Substitutions in a nanobody against Enterococcus faecalis SecB

The target was the protein-export chaperone SecB: MATITFKEYYLDKITYKENENYNQESENPLKISTNFNSDILFSKDNVLVSIEAELGDFGDEDCPFKLEVSLNGYFKYTVDKDDSNDVEQLKQLVTQNALAILYPYLRNVVSDVTLKSNRFPAYILPVMNIAELMKKKDSIKIYDIEDLKSND

The starting nanobody, numbered sequentially rather than by an antibody scheme, was: EVQLVESGGGLVQAGGSLRLFCAASGFTFSRYSMAWLRQAPGKRREWVAYITTPYFPFYADSVRDRFTISRDNAKNTVSLQMNSLKPEDTAIYFCAALPKLSVSLGRRELRPDHWGQGTQVTVSS

Predicted starting complex, target first:
């Protein structure tokens, strides 16, 4: 068992741009594709999570905008002595929990930015198991600081 | 031309303190995480401290609570405050730059792009 403590998050990047190809007269539902990627850096008792969301596609006349959000989270974690035997399983569990904690913050940023556009209803990212979705898409990369390459 | 230039090394008695300094030029400093590594005589080079662009410090167990890494993005510098020095801290200390953690890069390993030439730290008993 691992205990994870969320310490803070911060925004790294937000970019928002309306889609010039959006059909203002369309009665079709808005189409907003989503794509998530994450890089995770572990140390003995800390983990840094970088998650990036890309929403929208300029080539779609039913898509009103493109939004990119990059968010970083800092966590501490502790390990039960009995669980220390399976480092890879531990990293998977910590990753799942860290992403689950960050996802609501990502949802909030997306809704705030899209609301502030004052042109469309706020877009609210759905409730989902974000870690499982990203794992299936192979969009999570896990690094360990002890694997830092120290030679040329 | 990329340069990382370390300074502040020297001879110090056990229990003493030193501050290492690394001046960076020739690349976009804010896009890089910075690290200090060290190489003791006859040993492999090992990481000591790591700091991301947003100031998240990581430390090796051997230096935790004794060393403090910091960076100044306005001056393109990174420093390492080393307190309570021990003879086993004797090593050449290297400054290194790694691209910051970014989901859009297809990175497969943590590998510095740039290295300094190193500065000697000798801790006498």
């Amino acid at each position: 068992m691992a205990t994870i403590t969320f310490k803070e998050y911060y925004l790294d990047k937000i970019t928002y741009k309306e889609n010039e190809n959006y059909n203002q007269e369309s009665e079709n539902p808005l189409k907003i594709s989503t794509n998530f990627n994450s890089d995770i850096l572990f140390s003995k008792d800390n983990v840094l999570v970088s998650i990036e969301a890309e929403l929208g596609d300029f080539g779609d006349e039913d898509c009103p905008f493109k939004l990119e959000v990059s968010l970083n989270g800092y966590f501490k974690y502790t390990v039960d002595k009995d669980d220390s035997n399976d480092v890879e399983q531990l990293k998977q569990l910590v990753t799942q929990n860290a992403l689950a904690i960050l996802y609501p913050y990502l949802r909030n940023v997306v809704s705030d930015v899209t609301l502030k556009s004052n042109r469309f209803p706020a877009y609210i990212l759905p409730v989902m198991n974000i870690a499982e979705l990203m794992k299936k898409k192979d969009s999570i990369k896990i690094y360990d600081i002890e694997d830092l390459k120290s030679n040329d | 031309e990329v340069q990382l230039v370390e300074s502040g090394g020297g001879l110090v008695q056990a229990g003493g303190s030193l501050r290492l300094f690394c001046a960076a030029s020739g690349f976009t400093f804010s896009r890089y995480s910075m690290a200090w590594l060290r190489q003791a005589p006859g040993k492999r080079r090992e990481w000591v401290a790591y700091i991301t662009t947003p100031y998240f410090p990581f430390y090796a167990d051997s230096v935790r609570d004794r060393f403090t890494i910091s960076r100044d993005n306005a001056k393109n510098t990174v420093s390492l405050q080393m307190n309570s020095l021990k003879p086993e801290d004797t090593a050449i200390y290297f400054c290194a730059a790694l691209p910051k953690l970014s989901v859009s890069l297809g990175r497969r390993e943590l590998r510095p792009d740039h290295w300094g030439q190193g500065t000697q730290v000798t801790v006498s008993s």

The site comprised a stretch of SecB β-sheet, bearing Tyr10, Leu41, Leu48, Tyr74 and Tyr143, and the C-terminal tail. The nanobody laid CDR2 and CDR3 across the sheet and held the tail between CDR3 and its framework. All structures and binding changes described here were computed, not measured. Each step was compared with the reference, the best design up to that point.

The run began with L101F+S102R in CDR3. Leu101 sat against target Asp39, Leu41, Leu48 and Tyr143, while Ser102 grazed Asp39. The variant's predicted grip was far looser than before. It could not be placed reliably, so neither substitution could be singled out, although both added bulk close to the sheet.

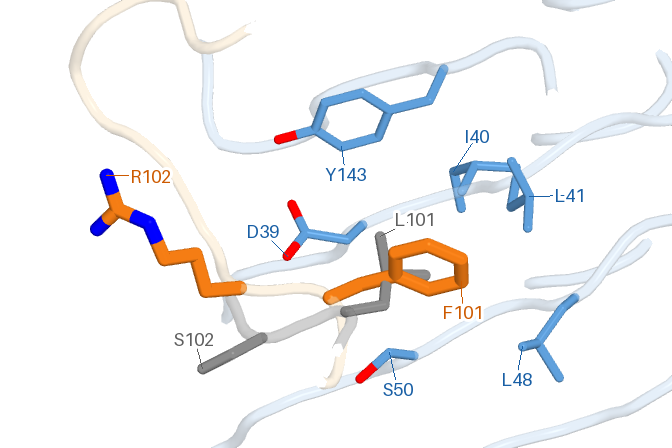
L101F+S102R, with old side chains gray, new ones orange and target residues, including Asp39, Leu41, Leu48 and Tyr143, blue. Each close-up shows one of several predicted models, with close polar atoms joined by dashes; some don't hold up in repeat predictions, and the text doesn't count them.

L110E+R111K altered the part of CDR3 beside the tail. Leu110 contacted target Tyr143 and Leu148 and paired backbones with Lys149; Arg111 lay on target Lys149 and hydrogen-bonded to the Asn151 backbone. Here the pair sharply lowered predicted binding. No dependable complex emerged, but putting a carboxylate between hydrophobic side chains was the likelier cost.

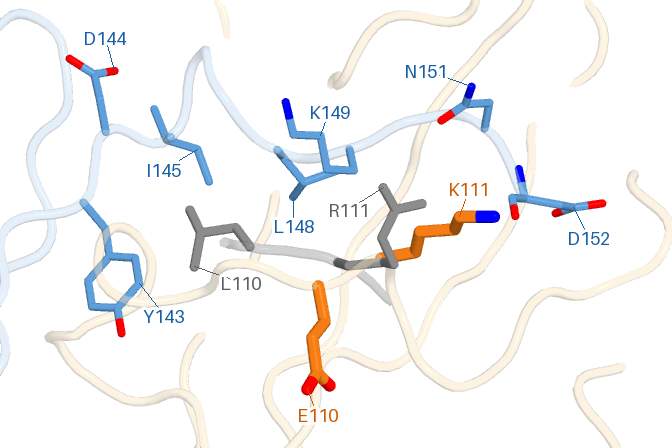
L110E+R111K laid onto the earlier pose, near target Tyr143, Leu148, Lys149 and Asn151.

In CDR2, T52I+F58Q replaced a threonine touching target Leu48 and a phenylalanine resting on target Leu41 and Ser43. The prediction was that this greatly weakened binding. The new geometry was uncertain; glutamine may have covered the leucine poorly, or isoleucine may have crowded the sheet.

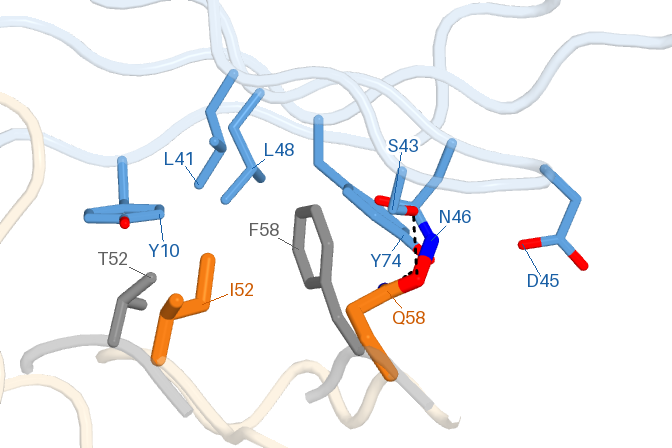
T52I+F58Q with target Leu41, Ser43, Leu48 and Tyr74.

F56N+S104K involved both loops. Phe56 lay against target Glu8, Tyr10, Leu48 and Tyr74, whereas Ser104 just reached target Glu52. After these substitutions the nanobody was expected to bind far more loosely. There were no trustworthy contacts to inspect, but a small amide was probably a poor replacement for a ring among tyrosines.

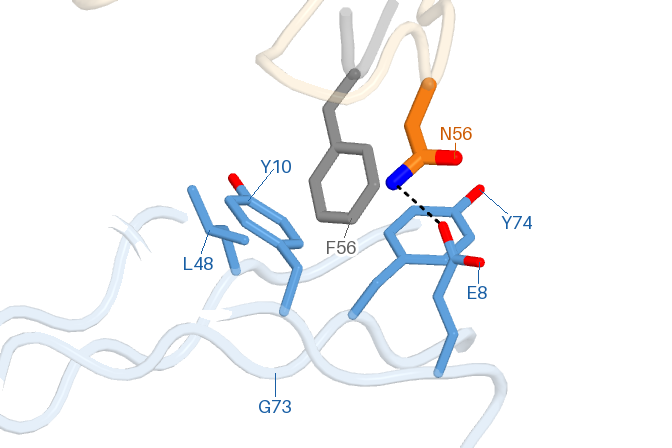
F56N with target Glu8, Tyr10, Leu48 and Tyr74.

Next came P54E+R107I, still on the starting sequence. Pro54 in CDR2 touched target Tyr10, and Arg107 in CDR3 skimmed target Lys141 and Tyr143. In the modelled complex this was an affinity-enhancing change, and it became the reference. Glu54 kept the Tyr10 contact, leaned on target Tyr74 and hydrogen-bonded to Asn72 and Tyr74, while Ile107 made a backbone hydrogen bond to Tyr143. A carboxylate suits those amide and hydroxyl donors, and removing arginine near a lysine may also have helped; their contributions were not separated.

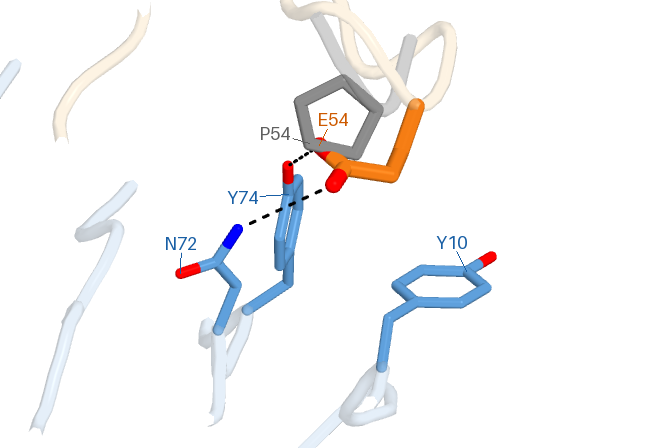
P54E with target Tyr10, Asn72 and Tyr74.

S102Q+P112D followed in CDR3. Ser102 now lightly touched target Asp12, Asp39 and Ser50, and Pro112 rested on target Leu148. The model estimated that binding was greatly diminished, and gave no convincing placement. Aspartate plausibly sacrificed both a nonpolar contact and proline's restraint on the loop, and glutamine may not have fitted.

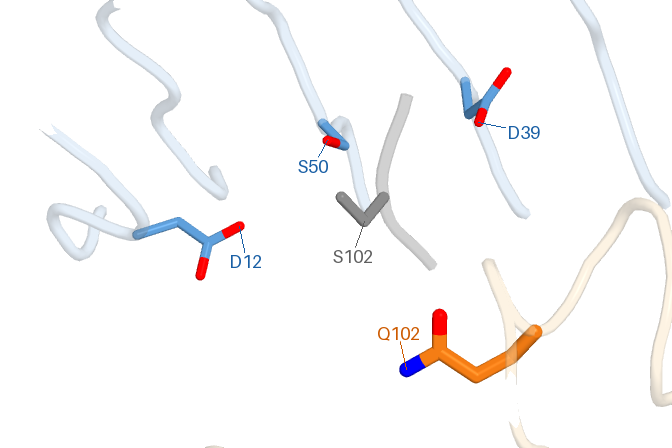
S102Q laid onto the earlier pose, near target Asp12, Asp39 and Ser50.

G106N+P112N exchanged the same proline for a neutral residue, together with Gly106, which had no persistent target contact. This variant's computed hold was much looser than the reference's. Its position was unresolved too. Losing proline was the common thread, though the loop may also have needed glycine's backbone freedom.

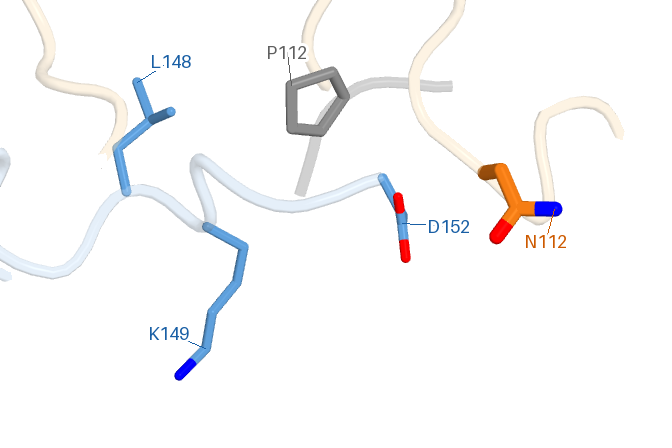
P112N laid onto the earlier pose, near target Leu148, Lys149 and Asp152.

E54Y+P112E changed the glutamate bonded to target Asn72 and Tyr74, along with the proline on target Leu148. Here predicted binding fell steeply, with no reliable structure to explain it. Giving up the carboxylate's hydrogen bonds probably hurt, and a polar replacement for Pro112 again looked suspect, though it had not been tested alone.

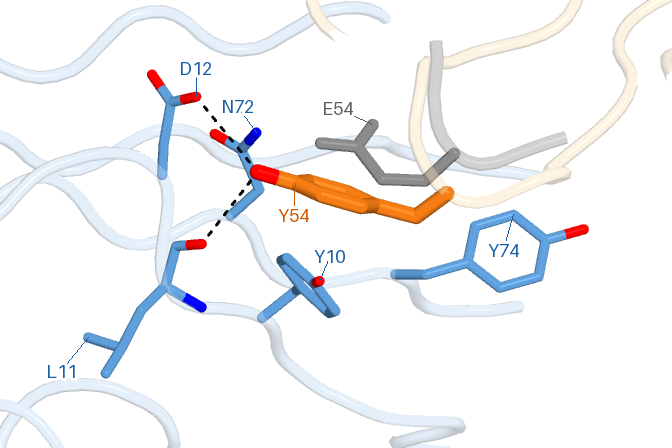
E54Y with target Tyr10, Asp12, Asn72 and Tyr74.

V103A+R108K trimmed two CDR3 side chains. Val103 contacted target Asn37, Ser38, Asp39 and Glu52, while Arg108 brushed target Tyr143. The calculation suggested stronger binding, and both substitutions were carried forward. Ala103 stayed against Asn37 and Ser38 and gained a backbone hydrogen bond to target Ser50; Lys108 remained peripheral. My reading was that a smaller side chain let the main chain approach this polar patch, although alanine's effect was not isolated.

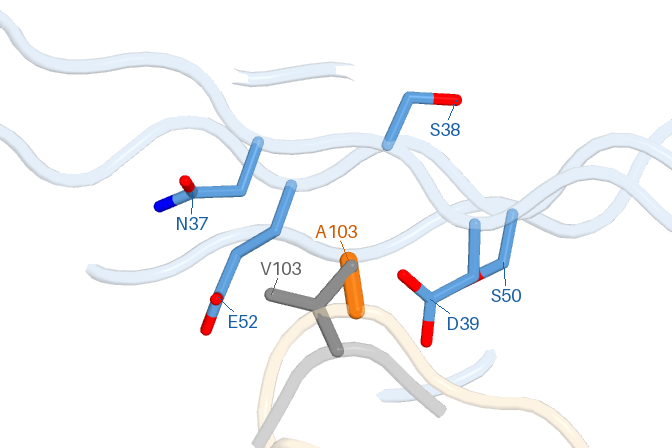
V103A with target Asn37, Ser38, Asp39, Ser50 and Glu52.

S33D+L101F combined a CDR1 position that made no lasting contact with the leucine seated among target Asp39, Ile40, Leu41, Leu48 and Tyr143. After this step the nanobody was predicted to bind more tightly, making it the new reference. Phe101 met the same residues, perhaps filling the largely hydrophobic patch better, and binder Tyr50 picked up target Leu148. Asp33 still had no steady partner, so the contacts did not reveal its role. In hindsight, S102R was the likelier problem in the opening step, though the background had since changed.

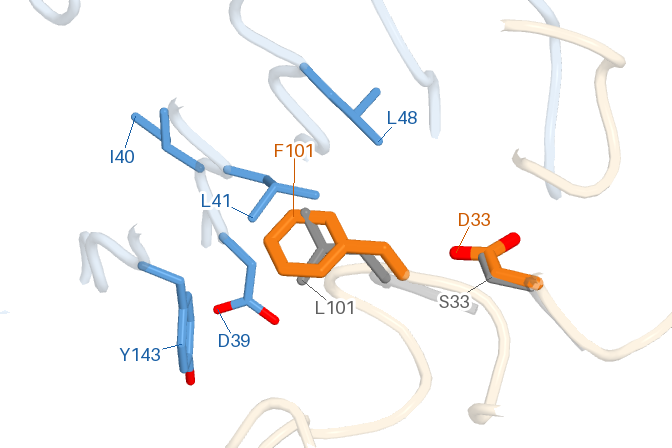
S33D+L101F with target Asp39, Ile40, Leu41, Leu48 and Tyr143.

K100L+L110Y fell within CDR3. Lys100 formed a salt bridge with target Asp12, and Leu110 nestled among target Leu41, Tyr143 and Leu148 while pairing backbones with Lys149. For the modelled complex this was a strongly affinity-reducing change. Leu100 scarcely reached Asp12, Tyr110 retained only Leu148, and binder Trp47 lost its hydrogen bond to target Glu146. The missing charge pair and an ill-fitting ring could each have contributed.

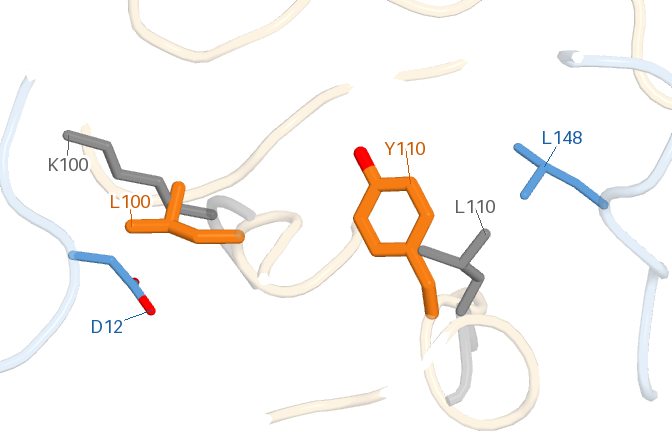
K100L+L110Y with target Asp12 and Leu148, the old binder laid onto the new pose.

In Y50L+R111D, the CDR2 tyrosine had covered target Leu41, Ile145 and Leu148, and the CDR3 arginine had engaged target Lys149 and the Asn151 backbone. The model estimated that the pair diminished binding. Leu50 made only glancing contact with Leu41 and Ile145. Asp111 hydrogen-bonded to Asn151, but binder Leu37 lost its contact with target Ser150, and binder Arg45 its backbone hydrogen bond there. Leucine probably lacked the ring's reach, and the tail appeared less well held.

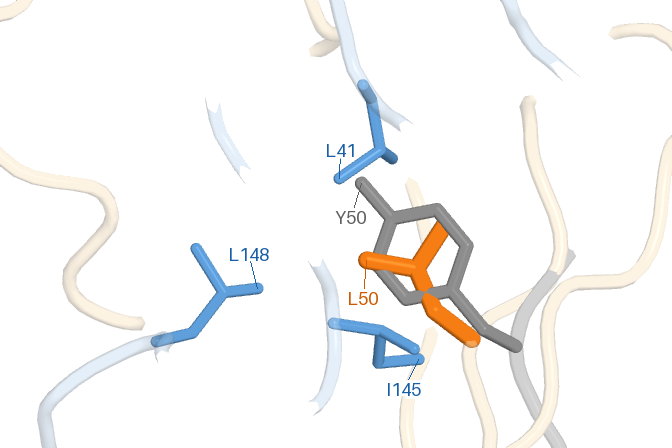
Y50L with target Leu41, Ile145 and Leu148.

F56V+I107H replaced Phe56, by now against target Asn46 and Tyr74, and Ile107, which lay on target Tyr143. The variant's predicted grip was about the same as before, and the reference stood. Val56 still touched Tyr74; His107 kept the packing and backbone hydrogen bond to Tyr143 and added target Asp39. Both positions seemed to allow some variation, as one might expect for a main-chain bond at 107, although opposing effects could have cancelled.

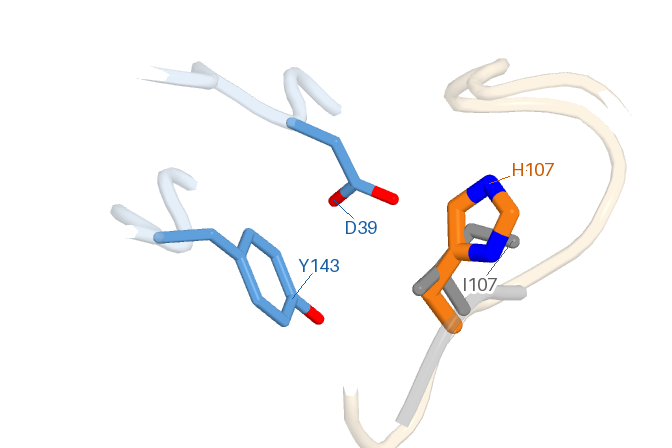
I107H with target Asp39 and Tyr143.

F101K+A103Y changed the phenylalanine on the hydrophobic patch and the alanine lying against target Ser38, Ser50 and Ile51. Here computed binding dropped greatly. The nanobody shifted, leaving Lys101 only grazing target Lys141 and Tyr143, and Tyr103 grazing target Asp138, Ile140 and Lys141. Binder Glu54 also lost its bond to target Asn72. Presumably the patch disfavored a buried charge, the close approach at 103 left no room for a ring, or both.

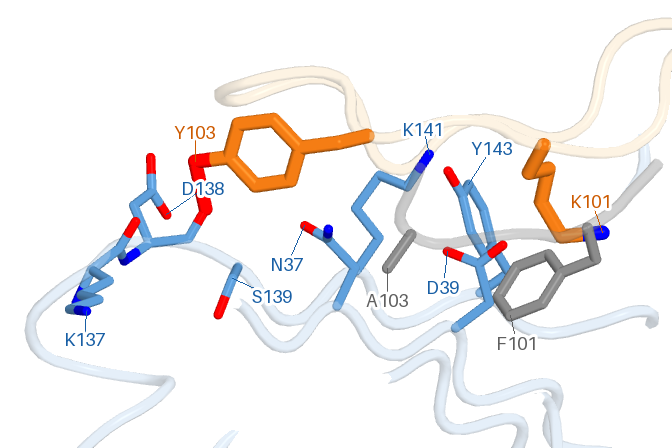
F101K+A103Y with target Asp39, Asp138, Lys141 and Tyr143, the old binder laid onto the new pose.

K100I+S104N substituted the lysine paired with target Asp12 and a serine at the fringe of target Asp12, Lys13, Glu52 and Ser70. The prediction was much weaker binding. Neither new residue kept a steady contact, and framework hydrogen bonds to target Glu146 and Ser150 were lost. Both variants lacking Lys100 had fared badly, which implicated the salt bridge, though each carried another substitution.

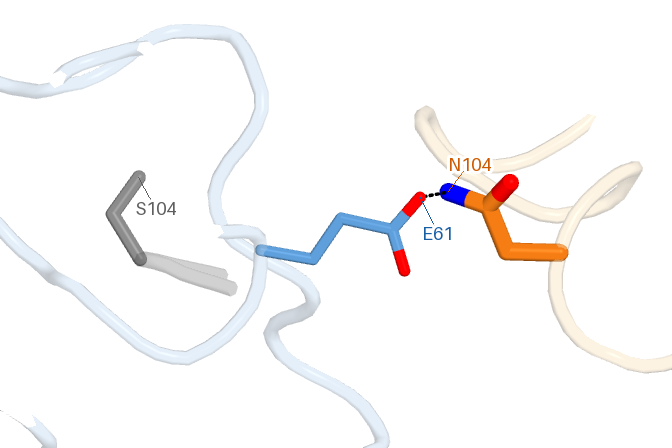
S104N with target Glu61, the old binder laid onto the new pose.

The best design carried S33D+P54E+L101F+V103A+R107I+R108K and was predicted, with a confidently modelled interface, to bind far better than the start: EVQLVESGGGLVQAGGSLRLFCAASGFTFSRYDMAWLRQAPGKRREWVAYITTEYFPFYADSVRDRFTISRDNAKNTVSLQMNSLKPEDTAIYFCAALPKFSASLGIKELRPDHWGQGTQVTVSS

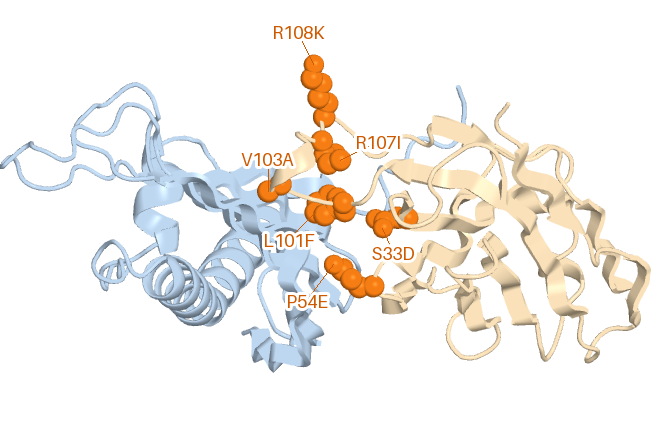
The final complex, with SecB pale blue, the nanobody pale orange and side chains that differ from the start as orange spheres.

Overall, the predictions favored hydrophobic cover for target Leu41, Leu48, Tyr143 and Leu148. On the binder, that meant phenylalanine or leucine at 101, leucine at 110, proline at 112 and aromatic rings at 50 and 58. Around this core they favored specific polar partners: binder Lys100 for target Asp12, binder Glu54 for target Asn72 and Tyr74, and main-chain hydrogen bonds from binder positions 103, 107 and 110, with a small side chain at 103. Binder position 56 accepted phenylalanine or valine, and 107 isoleucine or histidine.

The predictions disfavored charged or amide side chains at the binder's core hydrophobic positions, asparagine at 56, extra bulk at 102, 103 or 110, removal of the positive charge at 100, and changes that drew SecB's tail away from the framework. Because the substitutions came in pairs, each of these single-position preferences remained an inference.